# Designing a nanobody against pseudo histidine-containing phosphotransfer protein 5

The target is pseudo histidine-containing phosphotransfer protein 5 from the grass family, Poaceae.

Target sequence: MEYGNLRRQAASLKKSLFDQGYLDEQFCQVEDLQDEANPNFAEEVVSLFFKDSTRVMLNFEQAIEKHPKDFARWDTHMQQLKGSCSSIGASRVKNECTSFRNFCGEENAEGCTRSFQKVKREHAVLRQKWESYFQLLRQAGPAGTATRPAGK

Starting nanobody (both chains numbered sequentially, with no antibody scheme): QVQLQESGGGLVQPGGSLRLSCAASGRTFSNLAMGWFRQAPGKGREFVASIRWSGGITDYTDSVKGRFTISRDNAKNTMYLQMNNLKPEDTATYYCARLFVLGDSTTLVVINHWGQGTQVTVSS

A model of the two together, with the target as the first chain:
């Protein structure tokens, strides 16, 4: 009973992430790779995404400070972050990376600064939401075949 | 969902060549890669080579660089490993595997579905 309720809560949270544009269909494809041989695959890949994206963002903050108006260098960092977002379905962060890169092409430093602040904000919100999602899944137990009928 | 079938192994003399094949069935995604791994008797499974399904980026373990070439044929949904100048140390069971690629980074996550592999034996 309680495991079924937790699964519904996780499904509802995931639906809201798609509805609000935090995730796109690529995340469904990531989850589809998960099976009995790789039961935590999606959570593991998301964890690696945050490790990698945090490092890229830290390096980028240093690049902004040390190399002002080096739009080519800035663009390279954002291209890397955008690629990671695309691979995992982080569409809201990805879209803001695209906006940043457009400002780089226009050599608009103010636009780049504003856009990067939004990248950081969206990244942090997504991290919290994904952690909540996987916490619900962990509490609910193994997916697919872990359903326990009432009275068992 | 993706099924992988290794073939092309055999017995060869040192200095010889073999071409391994890994036929994949199912849907190919841009963030996937394929790889070859090998396991010699009494040892763990080790990485040999990888190729991204899109873009053609390849990577090799140091001991096979310049001797092995990984390639793909998208029309046949097949990956190949051309092994030249084979040495006794290359003797192993060779396995193919799907790999998840995280963006432009070199981070590759093995998607475990190990088959029986194909045996390569290099002996005079």
């Amino acid at each position: 009973m309680e495991y079924g309720n937790l699964r519904r809560q996780a499904a509802s949270l995931k639906k809201s992430l798609f509805d609000q544009g935090y995730l796109d269909e690529q995340f469904c494809q990531v989850e589809d790779l998960q099976d009995e041989a790789n039961p935590n695959f999606a959570e593991e890949v998301v964890s690696l995404f945050f490790k990698d994206s945090t490092r890229v963002m830290l390096n980028f903050e240093q690049a902004i400070e040390k190399h002002p108006k080096d739009f080519a260098r800035w663009d390279t960092h954002m291209q890397q972050l955008k690629g990671s977002c695309s691979s995992i379905g982080a569409s809201r962060v990805k879209n803001e990376c695209t906006s940043f890169r457009n400002f780089c092409g226009e050599e608009n430093a103010e636009g780049c600064t504003r856009s990067f602040q939004k990248v950081k904000r969206e990244h942090a919100v997504l991290r919290q939401k994904w952690e909540s999602y996987f916490q619900l899944l962990r509490q609910a137990g193994p997916a697919g075949t872990a359903t326990r009928p009432a009275g068992k | 969902q993706v099924q992988l079938q290794e073939s092309g192994g055999g017995l060869v003399q040192p200095g010889g060549s073999l071409r391994l094949s890994c036929a994949a069935s199912g849907r190919t995604f841009s963030n996937l890669a394929m790889g070859w791994f090998r396991q010699a008797p009494g040892k763990g499974r080790e990485f040999v080579a990888s190729i991204r399904w899109s873009g053609g980026i390849t990577d090799y373990t140091d001991s096979v660089k310049g001797r092995f070439t990984i390639s793909r044929d998208n029309a046949k949904n097949t990956m190949y490993l051309q092994m030249n100048n084979l040495k006794p140390e290359d003797t192993a069971t060779y396995y193919c595997a799907r790999l998840f690629v995280l963006g432009d980074s070199t981070t590759l996550v093995v998607i475990n579905h190990w088959g029986q592999g194909t045996q390569v034996t290099v002996s005079s």

Every structure and change in binding described here is a computed prediction, unconfirmed by measurement.

## Trial 1: F100S

The working design is initially the starting nanobody, whose F100, in the CDR3 loop, rests against target V30, F41, V45 and S87. Would F100S change how it binds?

Prediction: Yes, it binds far more weakly. No reliable bound arrangement emerges, probably because small, polar serine cannot cover this mostly hydrophobic patch. The mutation is dropped.

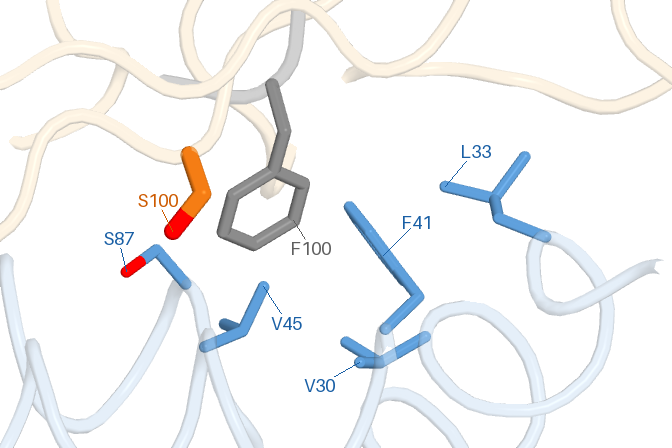
F100S beside target V30, L33, F41, V45 and S87, with the old side chain gray, the new one orange and target residues blue. In every panel, a dashed line is a polar contact in that particular model; the text follows the consensus of the predictions, so the two can differ.

## Trial 2: F100T

Threonine has one more methyl group than serine. Does F100T, at the same patch, reduce the binder's hold?

Prediction: Yes, greatly. The model again cannot place the binder with confidence, suggesting that a methyl is little compensation for a lost ring. F100 stays.

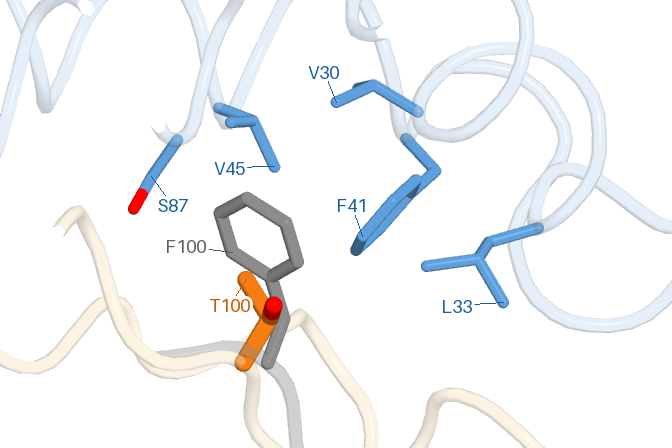
F100T with target V30, F41 and V45.

## Trial 3: G103A, S105D and I111R

In CDR3, G103 hydrogen-bonds through its backbone to target S87, S105 has no lasting contact, and I111 lies against target F41. What happens with G103A, S105D and I111R together?

Prediction: Binding decreases sharply, and the binder's position becomes uncertain. Crowding at 103 or a charge beside target F41 could be responsible, but no mutation is tested alone. All are discarded.

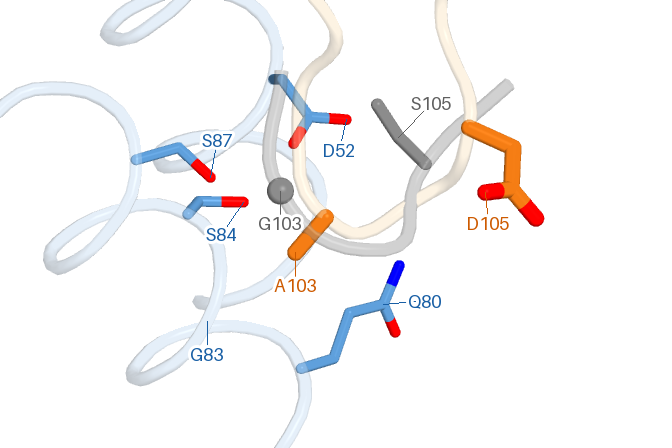
G103A and S105D near target D52, G83, S84 and S87.

## Trial 4: L102K

The binder's L102, also in CDR3, leans on target F49. Is the binder worse after L102K?

Prediction: Yes, it binds far worse. No dependable complex emerges. Lysine's charged tip probably makes a poor partner for an aromatic surface that suits leucine, and L102 remains.

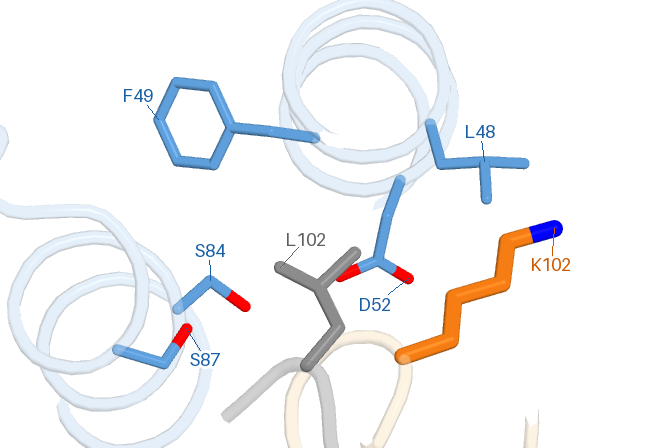
L102K, laid onto the earlier design's pose, near target L48, F49 and D52.

## Trial 5: F100N

F100N puts an amide where the binder's ring meets target V30, F41, V45 and S87. Is it an improvement on the working design?

Prediction: No, a large step backward. The binding arrangement is unresolved, likely because asparagine is too short and polar for the patch. It is set aside.

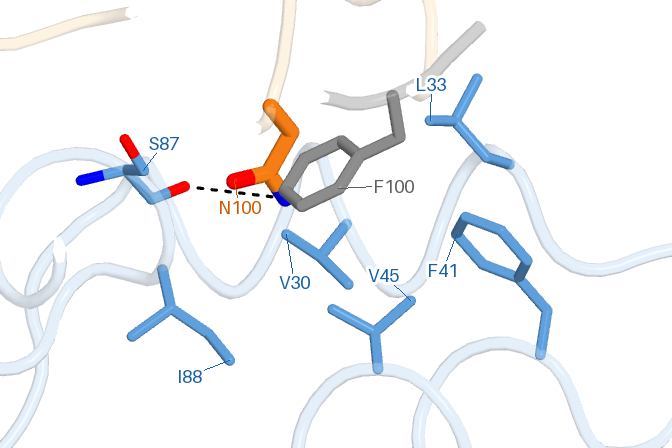
F100N among target V30, F41, V45 and I88.

## Trial 6: F29Y

The binder's F29, in CDR1, makes no steady contact with the target. Would adding a hydroxyl through F29Y alter binding?

Prediction: Yes, it binds more strongly. Y29 settles against target Q29 and L33. Binder H113 also reaches target A37, while binder F100 loses target S87. Tyrosine may suit this partly polar surface, though no hydrogen bond from its hydroxyl appears. This becomes the working design.

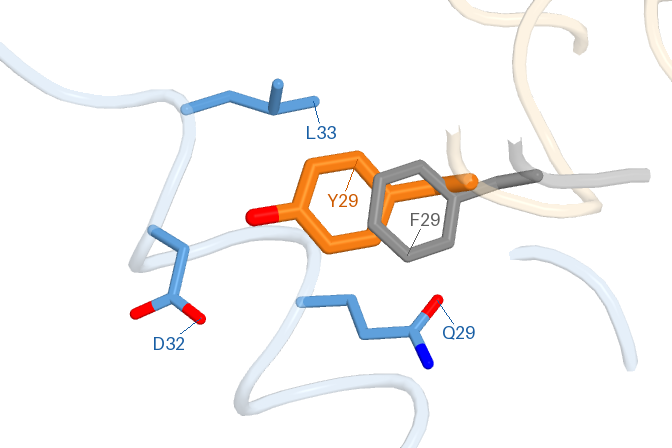
F29Y beside target Q29, D32 and L33.

## Trial 7: S30A

The neighboring CDR1 residue, S30, has no persistent target contact. Does S30A loosen the hold?

Prediction: No, the hold is about the same. A30 also stays clear of the target, so the hydroxyl seems dispensable. Binder N31 gains contact with target S87, and binder H113 leaves target A37. The working design keeps S30.

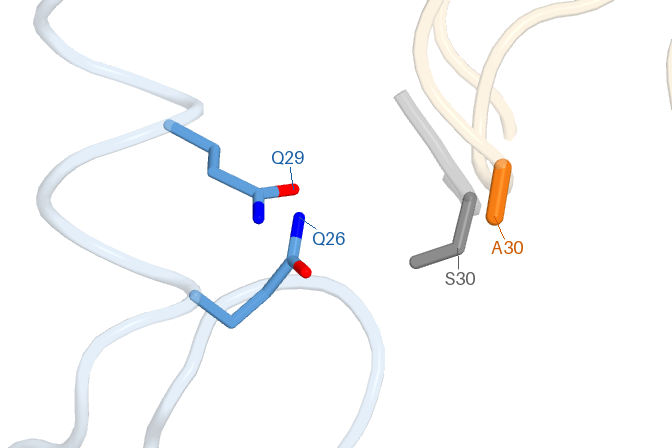
S30A with target Q26 and Q29.

## Trial 8: G103L

The binder's G103 meets target S87 through a backbone hydrogen bond. What does G103L do to binding?

Prediction: Binding decreases. Yet L103 keeps that bond, touches target G83 and adds a backbone-to-backbone hydrogen bond with target S84, while binder F100 regains target S87. These contacts do not explain the loss; perhaps the loop needs glycine's flexibility. G103 is retained.

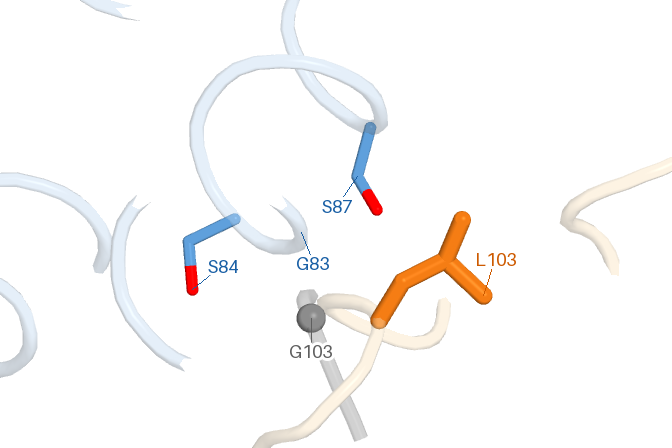
G103L against target G83, S84 and S87.

## Trial 9: T107M

In CDR3, T107 only grazes target D52. Does T107M make a worse binder?

Prediction: No, it binds about the same. The longer methionine lies against target L48 and D52, but the added contact brings no clear benefit and is not carried forward.

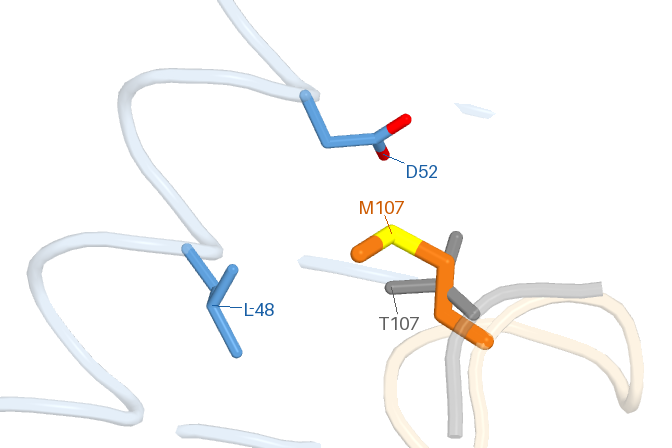
T107M beside target L48 and D52.

## Trial 10: R98I

The binder's R98, at the base of CDR3, brushes target L33. Does R98I improve on the working design?

Prediction: Yes, it is an improvement. I98 itself has no steady target contact, so the effect is probably indirect, through a shift in the loop. Binder L108 now meets target L48 and D52, and binder F100 recovers target S87, while binder I111 and H113 lose their packing against target F41 and A37, respectively. R98I joins F29Y in the working design.

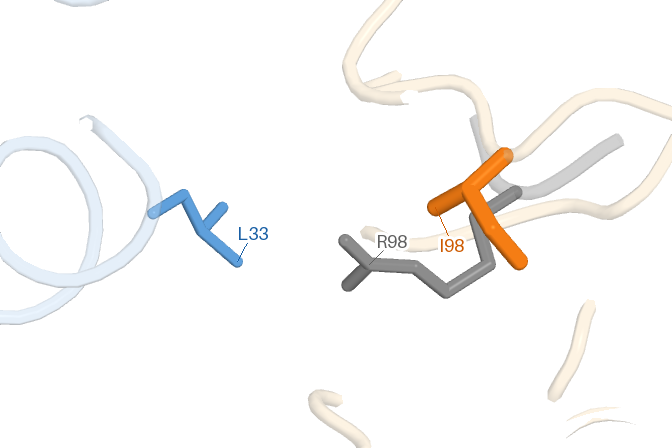
R98I near target L33.

## Trial 11: G103I

G103I places a branched side chain where the binder's backbone bonds to target S87. Would it bind any differently from the working design?

Prediction: Yes, far more weakly. I103 only skims target G83 and S84, and the S87 bond is gone. Binder V110 loses target E44, and binder I111 loses a backbone hydrogen bond to target N38. Branching so near the backbone may distort the loop. Glycine stays.

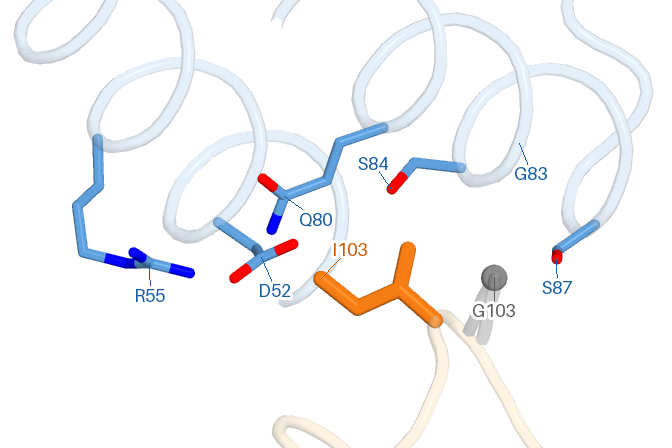
G103I near target G83, S84 and S87.

## Trial 12: N31E, F100Y and L102Y

In CDR1, N31 touches and hydrogen-bonds to target S87. Binder F100 covers target V30, F41, V45 and S87, and binder L102 contacts target L48 and F49. Do N31E, F100Y and L102Y together reduce the hold?

Prediction: Yes, severely. The binder adopts a different pose. Its E31 forms salt bridges with target K82 and K94; its Y100 moves to target F49, S84 and S87 and hydrogen-bonds to D52; its Y102 retains only target L48. The new polar contacts apparently cannot replace the original hydrophobic fit, though no single mutation can be blamed. None is kept.

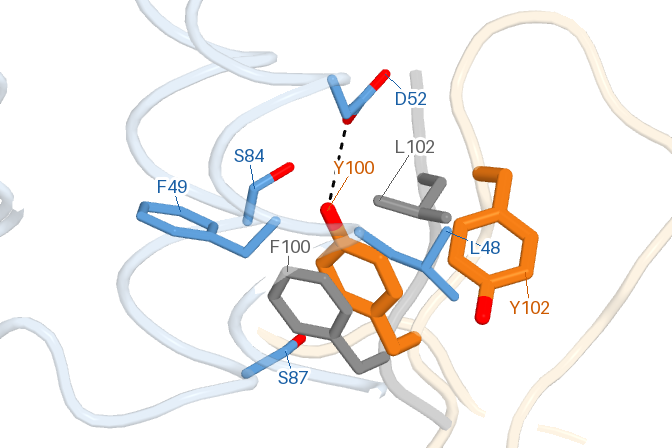
F100Y and L102Y, with the old binder laid onto the new pose, near target L48, F49, D52, S84 and S87.

## Trial 13: L32R

The binder's L32, in CDR1, nestles against target L33. How does binding respond to L32R?

Prediction: Binding decreases. R32 leaves target L33 and makes only glancing contact with target S87. Losing the nonpolar leucine pairing is the likely cost, so L32 stays.

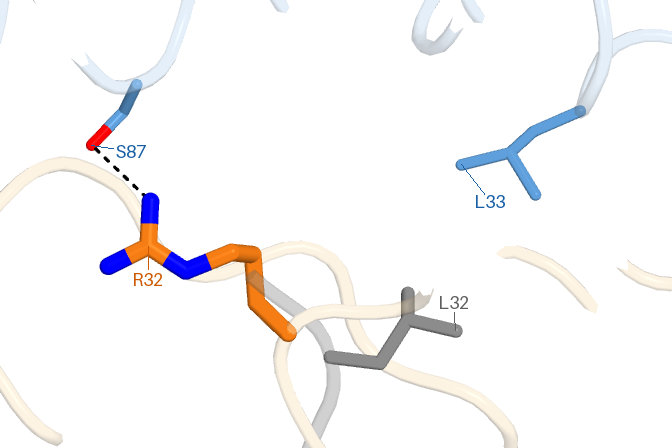
L32R with target L33 and S87.

## Trial 14: Y29F, D104E and L108I

Binder Y29 contacts target Q29 and L33. In CDR3, D104 grazes target Q79, and L108 rests on target L48 and D52. Is the binder worse after Y29F, D104E and L108I?

Prediction: Yes, it binds worse. F29 and E104 keep their predecessors' contacts, but I108 merely brushes target L48, and binder V110 loses target E44. Poorer CDR3 packing is a plausible cause, though the mutations cannot be separated. The working design is unchanged.

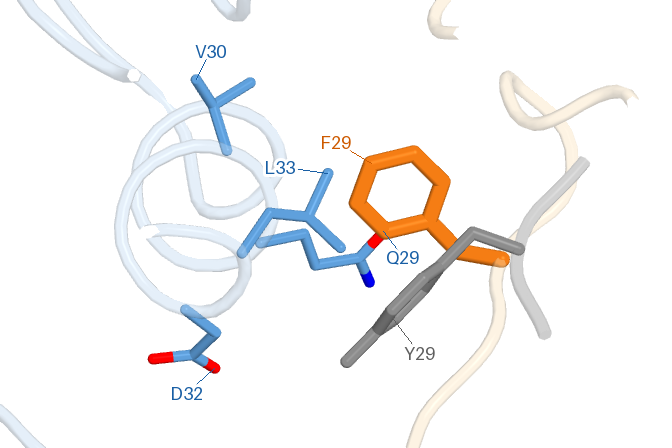
Y29F beside target Q29, D32 and L33.

## Trial 15: F100L

F100L swaps the binder's ring for a smaller hydrophobic side chain at target V30, F41, V45 and S87. Is this an improvement?

Prediction: No, a large step backward. The model finds no convincing placement for the binder. Hydrophobicity alone seems insufficient, with phenylalanine's size and flat shape probably mattering too. F100 remains.

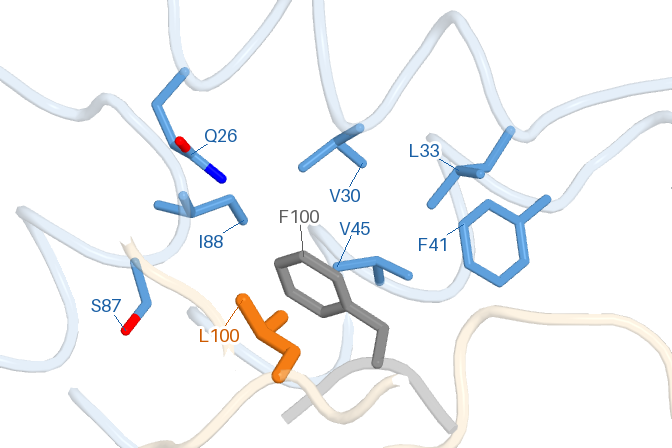
F100L among target V30, L33, F41 and V45.

## Trial 16: I98R, V109A and I111V

In CDR3, I98 has no steady contact, V109 lightly touches target L48, and I111 makes a backbone hydrogen bond to target N38. Would I98R, V109A and I111V together change binding?

Prediction: Yes, it binds more strongly. The contacts of the new residues are all light: R98 with target L33, A109 with target L48, and V111 with target N38 and F41. Binder F100, however, extends to target L33. Smaller side chains may let the loop seat better, but no mutation earns individual credit. Since removing R98 helped earlier, its effect may depend on its neighbors. All three are kept.

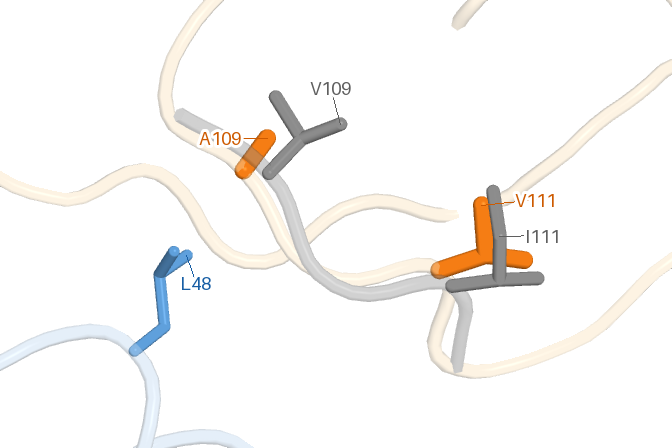
I111V and V109A with target L48.

## The final design

The best design comes from trial 16. It differs from the start by F29Y, V109A and I111V, and is predicted to bind far better, with a confidently modelled interface.

Final sequence: QVQLQESGGGLVQPGGSLRLSCAASGRTYSNLAMGWFRQAPGKGREFVASIRWSGGITDYTDSVKGRFTISRDNAKNTMYLQMNNLKPEDTATYYCARLFVLGDSTTLAVVNHWGQGTQVTVSS

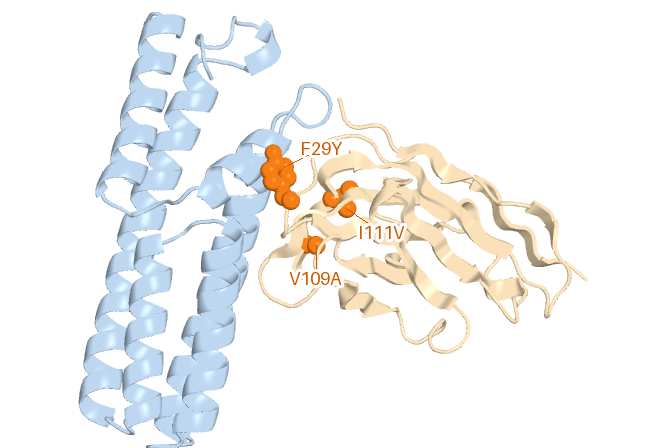
The whole final complex, with the target pale blue, the binder pale orange and side chains that differ from the start as orange spheres.

## What this target wants

The predictions favor a largely hydrophobic CDR3 laid across the target's helices. At its center, binder F100 covers target V30, L33, F41, V45 and S87, and no replacement tried is tolerated. Nonpolar binder residues surround it: L102 on target L48 and F49, L108 on target L48 and D52, and V110 on target F41, E44, V45 and L48. Binder position 103 favors glycine, with its backbone bonded to target S87, and smaller side chains at 109 and 111 do well in combination with R98.

In CDR1, the predictions favor tyrosine at 29 and leucine at 32, both against target L33, with binder N31 beside target S87. Polar residues complete the modelled interface: binder N112 hydrogen-bonds to target N38 and the backbone of L33, and binder H113 to target D35.

The predictions argue against shrinking binder F100, adding bulk at 103, or putting a positive charge at 32 or 102. Extra contacts alone, as at 103 and 107, do not guarantee stronger predicted binding.